The target was arsenate reductase from Alphaproteobacteria.

Target sequence: MINIYGLKNCDSCRKAIKWLNDNNHSYEFFDFKKNSITKDKIKEWLKVHGIDKILNKKSTTWRQLDQNLRDNYESDALTILENFPTLIKRPFWEINSKTLKTLEPGFLDEQKKYLEELKK

Starting nanobody, numbered sequentially along the chain: EVQLVESGGGVVQPGGSLRLSCAASGSISEANIVAWYRQAPGKQRELVALIFRFGSIISADSVKGRFTISRVNAKDTVYLQMNSLRPEDTALYYCYMVRLIDDDLPRYWGQGTLVTVSS

In silico complex, binder last:
Amino acid sequence: MINIYGLKNCDSCRKAIKWLNDNNHSYEFFDFKKNSITKDKIKEWLKVHGIDKILNKKSTTWRQLDQNLRDNYESDALTILENFPTLIKRPFWEINSKTLKTLEPGFLDEQKKYLEELKK
Amino acid sequence: EVQLVESGGGVVQPGGSLRLSCAASGSISEANIVAWYRQAPGKQRELVALIFRFGSIISADSVKGRFTISRVNAKDTVYLQMNSLRPEDTALYYCYMVRLIDDDLPRYWGQGTLVTVSS
């Protein structure tokens, strides 16, 4: 079971959802704005990928984030991501409710390839 | 647009206590950060204490153990309990709020309330 986390108005998320539909993948979409992500789940994500793979430093939210939070993002990672989910790179993936080191956030050819291999 | 109005400042002796209040003209339940900043004469504005929407707190090292920030969403009010006050705590204290709207972080500032700790 594929879980995809993101935002409905995010271009990469819309492309991913369209691709999943076009390729007959079964999935569930979780909107960060409508679904709070538990602290325990964010801890798991950080443990598997690390903050640098999860944190979207190219986002408008990051550029506008208070400087003291940006300066201390590594030590405050859990609190920052819990309170500002638009900082999480999207789409974010789980297979059977667990994130996988081999399935990094984003929607590039690497993710497409991995998801197709799961069907087989 | 949200307006923030601080109150509770005044003159107090060293070792004394004050409680600052910040009334918001709109709901604070969706504010991702509410905070207190201060600016002493001739100094840059600095963070005093910050409370996140889900309750986590960050405080400046200089006030840890003495100042406590809290938020009461039902009252649209933020508080700063200031204990064991020192002369170096003398400053203009500003209420601050940030909301995440889509990907943007609009910010709101109060006009400030003066705290004077006389030696």

All structures and outcomes described here were predicted by computation, and none was tested experimentally.

The first mutant of the nanobody, Asp104→Tyr/Arg107→Leu, was predicted to bind far worse than the starting design. In CDR3, Asp104 had hydrogen-bonded to target Gln64, while Arg107 had bonded to the backbone of that glutamine and formed a salt bridge with target Asp66. Both replacements only grazed Gln64. Binder Tyr96 also lost its hold on Asp66, and binder Asp103 its backbone-to-backbone bond with target Thr61. New contacts from framework residues Tyr37 and Leu47 apparently could not make up for the disrupted polar network.

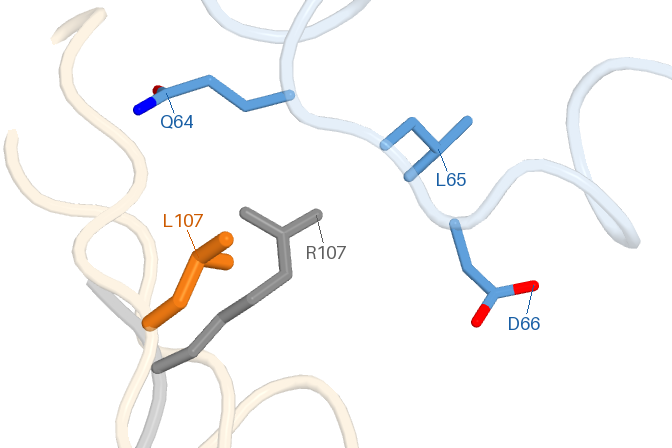
Arg107→Leu is shown with the old side chain in gray, the new one in orange, and target Gln64, Leu65 and Asp66 in blue. Each close-up shows one of several predicted models, with close polar atoms joined by dashes; some don't hold up in repeat predictions, and the text doesn't count them.

Phe52→Ser/Leu100→Gln ranked lower than the starting design. The ring of Phe52, in CDR2, had rested against target Leu69, Thr79, Asn83 and Phe84, whereas serine offered only a hydrogen bond to Asn83. In CDR3, Gln100 replaced the leucine's packing against target Thr86 with hydrogen bonds to Thr61 and Thr86. Polar groups must give up water to bond at an interface, so these gains may have been poor compensation for the lost nonpolar contact.

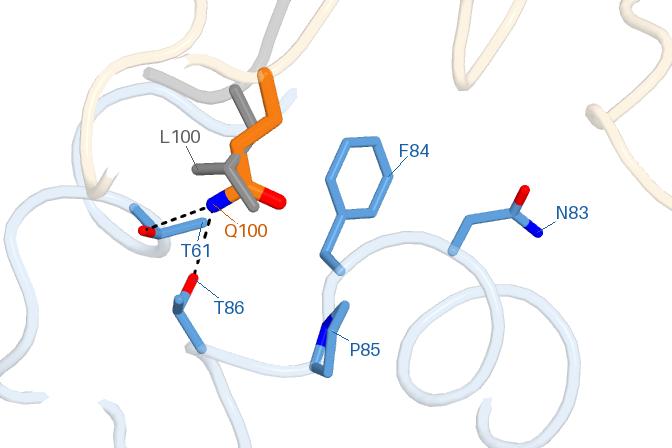
Leu100→Gln is shown with target Thr61, Phe84, Pro85 and Thr86.

Phe52→Leu/Leu100→Ile was a far poorer predicted binder than the starting design. Leu52 still met target Leu69, Asn83 and Phe84 but no longer reached Thr79, and Ile100 lay against target Phe84 instead of Thr86. Keeping both positions hydrophobic was not enough, which suggested that shape mattered, although these modest shifts did not explain the size of the drop.

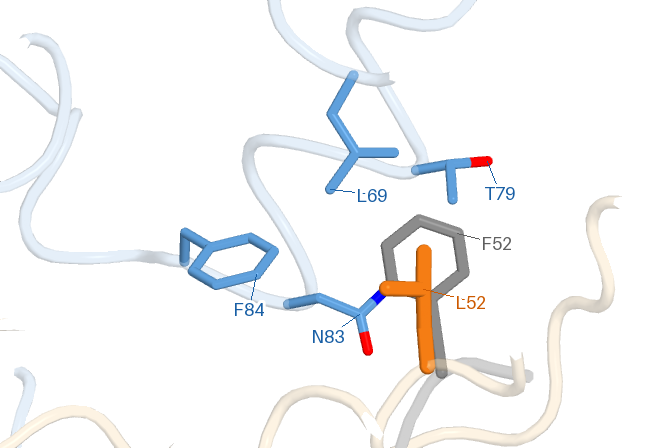
Phe52→Leu is shown against target Leu69, Thr79, Asn83 and Phe84.

With Arg53→Lys/Ser56→Asp, both in CDR2, predicted affinity rose, and this mutant became the best design so far. Position 53 bonded to target Asn83 through its backbone, whichever side chain it carried. Ser56 had made only marginal contact with target Lys39 and Thr79, but aspartate formed a salt bridge with the lysine and settled against the threonine with a hydrogen bond. These additions were the likelier source of the gain, despite the nearby negative charge of target Glu82, though neither mutation was tried alone.

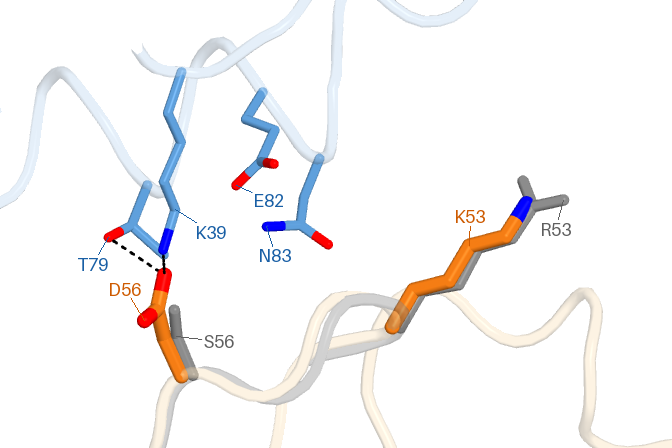
Ser56→Asp and Arg53→Lys are shown with target Lys39, Thr79, Glu82 and Asn83.

Leu50→Phe/Arg107→Met ranked about level with the best design so far and was not kept. In CDR2, Leu50 had scarcely reached target Asn68, whereas phenylalanine spread across Asp66, Asn68 and Leu69. Met107 gave up the arginine's bonds to target Gln64 and Asp66 and found no lasting partner. The new packing, along with contacts gained by binder Tyr37 and Leu47, may have offset that loss.

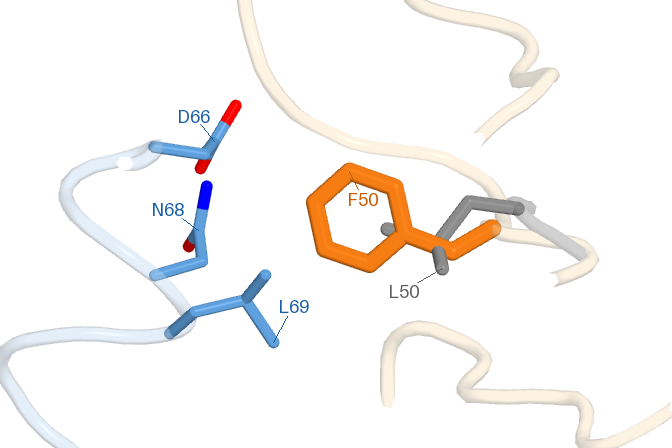
Leu50→Phe is shown beside target Asp66, Asn68 and Leu69.

Ile58→Ser/Leu105→Ile left predicted affinity essentially unchanged, and the best design so far stood. Ser58, in CDR2, lost only faint contacts with target Leu69 and Asp76. In CDR3, Ile105 sat among target Thr61, Gln64, Leu65 and Phe84 just as leucine had, and kept its backbone hydrogen bond to Gln64. This site appeared to accept another aliphatic side chain of the same size.

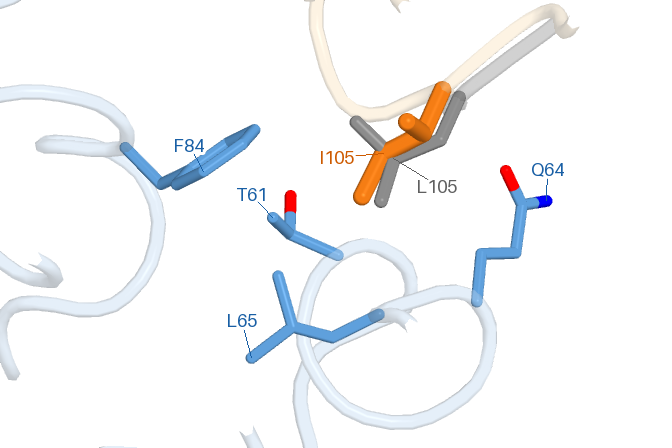
Leu105→Ile is shown among target Thr61, Gln64, Leu65 and Phe84.

The mutant Asp56→Ser/Leu105→Arg was predicted to bind far worse than the best design so far. It could not be placed reliably on the target, so its contacts were unknown. It had lost the carboxylate that paired with target Lys39, and it carried a long, charged side chain where leucine had met target Leu65 and Phe84. Either change could have contributed.

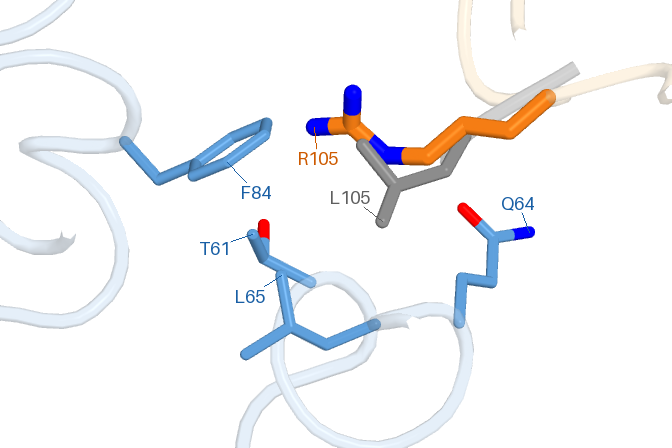
Leu105→Arg is shown with target Thr61, Gln64, Leu65 and Phe84.

For Leu100→Ile/Leu105→Gly, predicted affinity fell steeply, and no dependable binding arrangement emerged. In the best design so far, Leu100 only skimmed target Thr61, Phe84, Pro85 and Thr86, while Leu105 was closely engaged. Glycine would remove that side chain and make CDR3 more flexible, a plausible cause of the fall, although a cost from Ile100 could not be excluded.

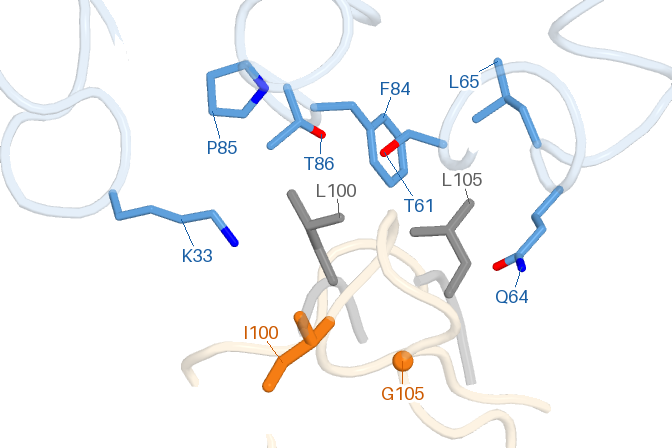
Leu105→Gly and Leu100→Ile are laid onto the earlier design's pose, near target Thr61, Gln64, Leu65, Phe84 and Thr86.

Phe52→His/Leu105→Phe ranked far lower than the best design so far. Its position on the target was uncertain, leaving only the former contacts to reason from. Histidine would bring a smaller, more polar ring to target Leu69, Thr79 and Asn83, while phenylalanine may have been too broad and rigid for the space that binder Leu105 had filled.

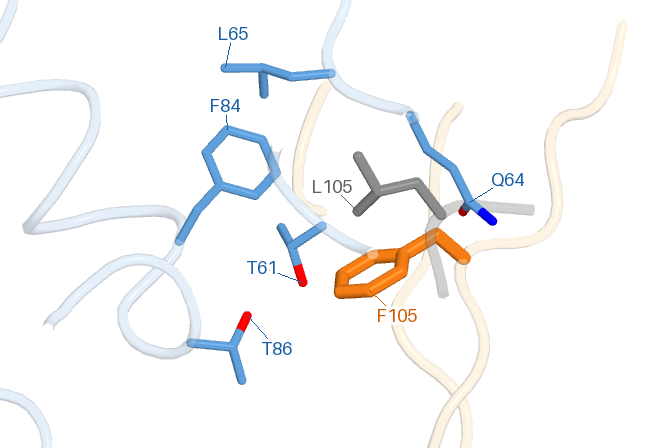
Leu105→Phe is superimposed on the earlier design's pose, with target Thr61, Gln64, Leu65 and Phe84.

Phe54→Asn/Leu105→Phe was a much poorer predicted binder than the best design so far. In CDR2, Asn54 hydrogen-bonded to target Glu82 and Asn83, against which the ring had previously lain. Phe105 kept most of the leucine's contacts but lost target Leu65. Elsewhere, binder Asn32 and Lys53 lost their hydrogen bonds to target Asn83, as did binder Asp56 to target Thr79. Together the mutations seemed to have shifted the way the nanobody sat.

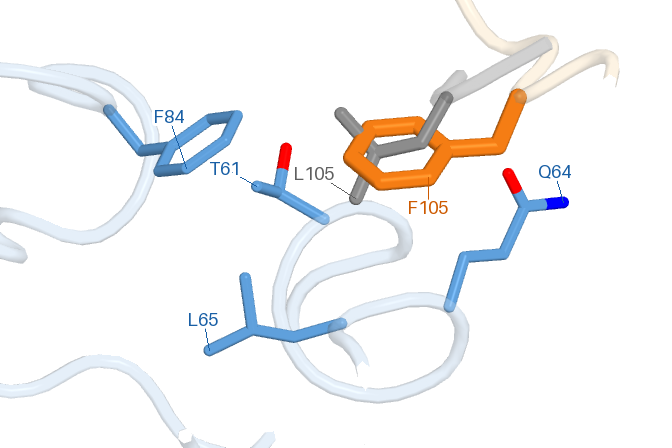
Leu105→Phe is shown among target Thr61, Gln64, Leu65 and Phe84.

Asp56→Glu/Asp103→Ser was predicted to bind about as well as the best design so far and was not carried forward. Glu56 preserved the salt bridge with target Lys39 and still touched Thr79, though without the hydrogen bond. In CDR3, position 103 held target Thr61 through its backbone, which serine could do equally well. That probably explained why removing this charge was tolerated.

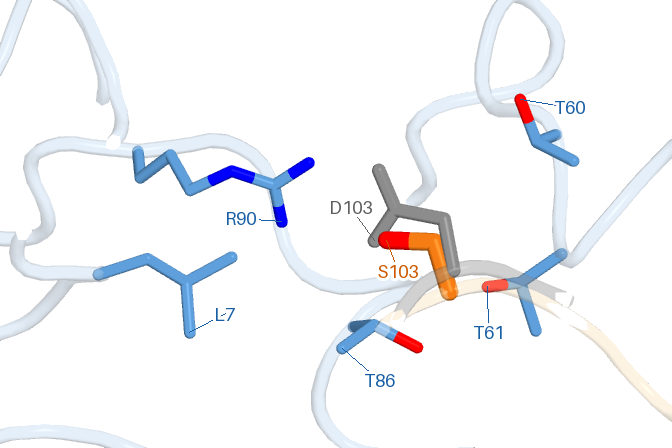
Asp103→Ser is shown with target Leu7, Thr61, Thr86 and Arg90.

Predicted affinity fell sharply with Asp56→Asn/Arg107→Glu, and the modelled complex was too uncertain to interpret. Asparagine removed the charge that had complemented target Lys39, and glutamate put a negative charge where arginine had paired with target Asp66. Lost attraction combined with new repulsion was a reasonable explanation, but their shares could not be separated.

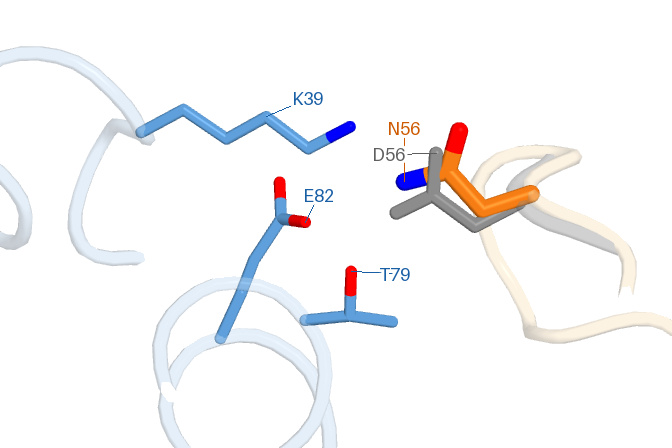
Asp56→Asn is laid onto the earlier design's pose, beside target Lys39, Thr79 and Glu82.

Ile58→Lys/Asp103→Glu was predicted to bind better and became the best design so far, retaining Lys53 and Asp56. Where Ile58 had only brushed the target, lysine lay along Leu69 and formed a salt bridge with Asp76. Glu103 kept the backbone bonds to target Thr61 and, being a methylene longer than aspartate, reached target Arg90 for a salt bridge while resting against Leu7 and Thr86. Each mutation thus found an opposite charge, and either or both could have produced the gain.

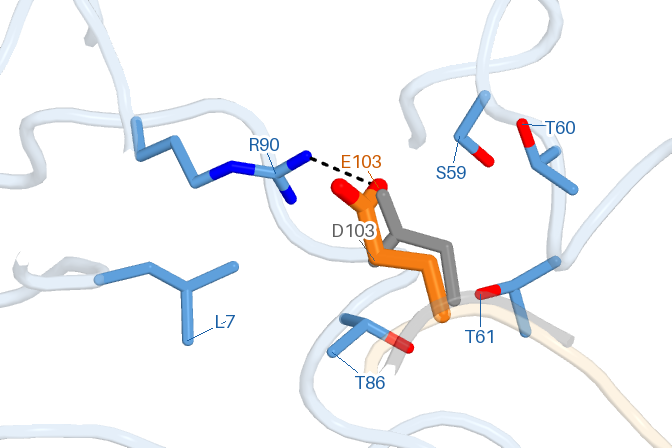
Asp103→Glu is shown with target Leu7, Thr61, Thr86 and Arg90.

Against this new best design so far, Phe52→Met/Asp102→Glu ranked lower. Methionine met target Leu69, Thr79 and Asn83 as the ring had. In CDR3, Glu102 kept the salt bridge with target Lys33, no longer packed against it, and added a hydrogen bond to target Asn9. Binder Asp56 lost its hydrogen bond to target Thr79, and binder Leu100 a contact with target Phe84. A flexible chain may have supported CDR2 less well than a ring, but the contacts identified no clear cause.

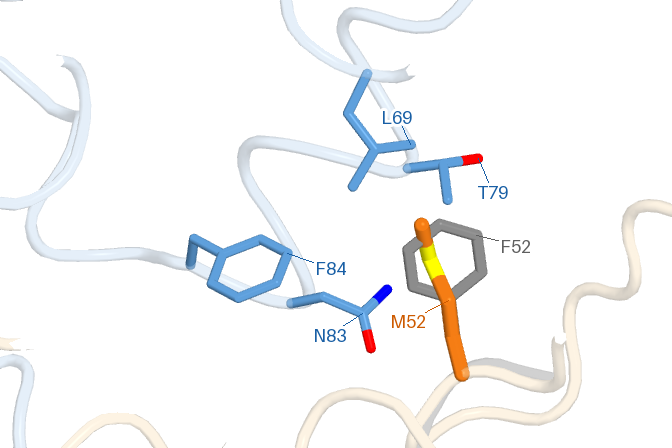
Phe52→Met is shown against target Leu69, Thr79, Asn83 and Phe84.

Asn32→Arg/Asp104→Pro was predicted to bind worse than the best design so far. In CDR1, Arg32 maintained the hydrogen bond to the backbone of target Asn83 and the contact with Phe84. Pro104 lost the aspartate's hydrogen bond to target Gln64. Its neighbour Glu103 made some new contacts but gave up target Leu7 and its backbone-to-backbone bond with target Thr61, suggesting that proline's restricted backbone had reshaped this stretch of CDR3.

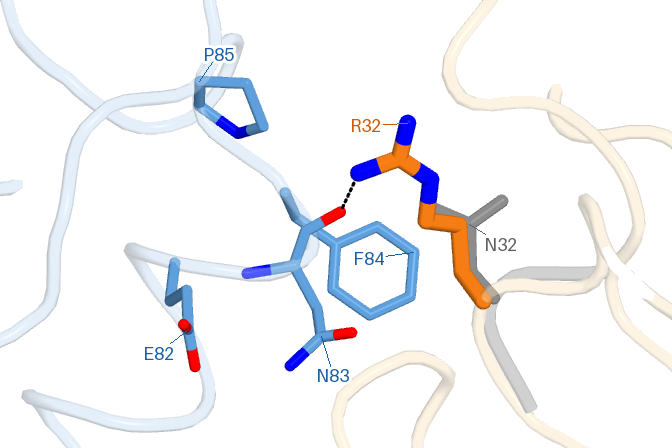
Asn32→Arg is shown beside target Glu82, Asn83, Phe84 and Pro85.

Asn32→Gln/Arg107→Lys ranked higher, and both mutations joined the best design so far. Gln32 engaged target Asn83 and Phe84 as asparagine had, and Lys107 reproduced the arginine's bond to the backbone of target Gln64 and its salt bridge with Asp66. The backbone of binder Phe54 gained a hydrogen bond to target Asn83, while binder Leu100 lost its packing against target Phe84. A subtle improvement in fit was possible, but the mutated residues' own contacts did not explain the rise.

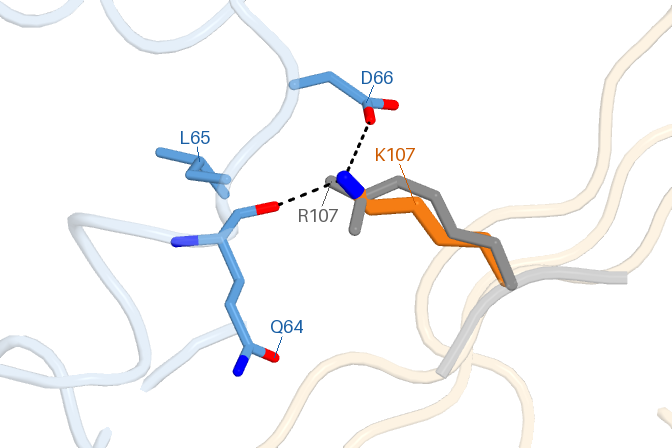
Arg107→Lys is shown with target Gln64, Leu65 and Asp66.

With Glu30→Ser/Asp102→Gly, predicted affinity held roughly steady, and neither mutation was adopted. Position 30, in CDR1, had no persistent contact with the target before or after. Gly102 lost the salt bridge with target Lys33 and only grazed that residue and Thr86. The ion pair may have contributed little, as often happens when charges remain exposed to water.

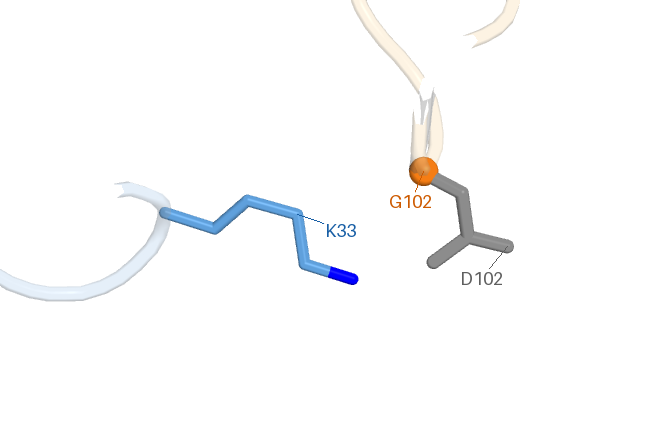
Asp102→Gly is shown next to target Lys33.

Lys58→Trp/Lys107→His was a poorer predicted binder than the best design so far. Tryptophan lay against target Leu69 and Asp76 but could not form the lysine's salt bridge. His107 kept the hydrogen bond to the backbone of target Gln64 but, being shorter and usually neutral, made no salt bridge with Asp66. The added aromatic contact apparently did not replace charge pairing with these aspartates.

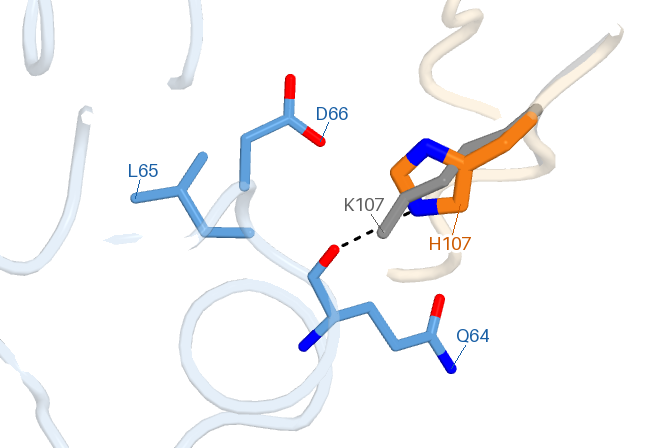
Lys107→His is shown with target Gln64, Leu65 and Asp66.

The best design overall carried Asn32→Gln/Arg53→Lys/Ser56→Asp/Ile58→Lys/Asp103→Glu/Arg107→Lys. It was predicted to bind far better than the starting nanobody, and its interface was modelled with confidence.

Final sequence: EVQLVESGGGVVQPGGSLRLSCAASGSISEAQIVAWYRQAPGKQRELVALIFKFGDIKSADSVKGRFTISRVNAKDTVYLQMNSLRPEDTALYYCYMVRLIDEDLPKYWGQGTLVTVSS

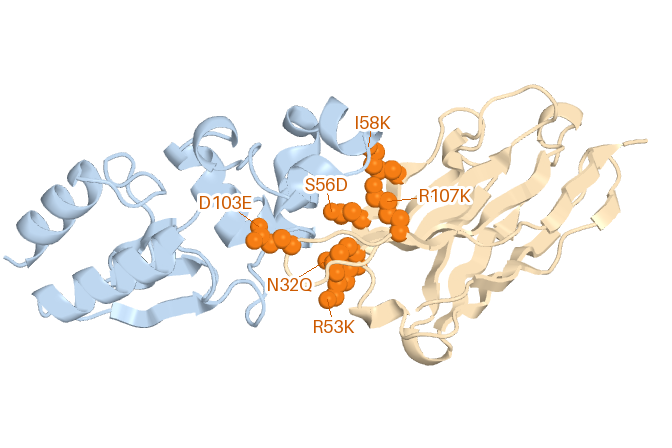
The whole final complex is shown with the target in pale blue, the binder in pale orange, and the side chains that differ from the start as orange spheres.

Taken together, the predictions favored a binder with closely fitted hydrophobic side chains supported by complementary charges, although the pairing of mutations left each individual preference an inference. Binder position 105 suited leucine or isoleucine against target Thr61, Gln64, Leu65 and Phe84. Phenylalanine was favored at binder position 52, over target Leu69, Thr79, Asn83 and Phe84, and at position 54, beside Glu82 and Asn83. Hydrogen bonds linked binder Gln32 and the CDR2 backbone to target Asn83, and the CDR3 backbone and Asp104 to target Thr61 and Gln64.

The favored charges on the binder were an acid at 56 for target Lys39, lysine at 58 for target Asp76, glutamate at 103 for target Arg90, and lysine or arginine at 107 for target Asp66. Binder Glu30 and Asp102 appeared dispensable. The predictions argued against glycine, arginine or phenylalanine at binder position 105, against replacing Phe52 even with another hydrophobic residue, and against tyrosine or proline at 104. They also disfavored trading aromatic packing for hydrogen bonds, and removing or reversing the positive charge at 107, whose loss was tolerated only alongside a new phenylalanine at 50.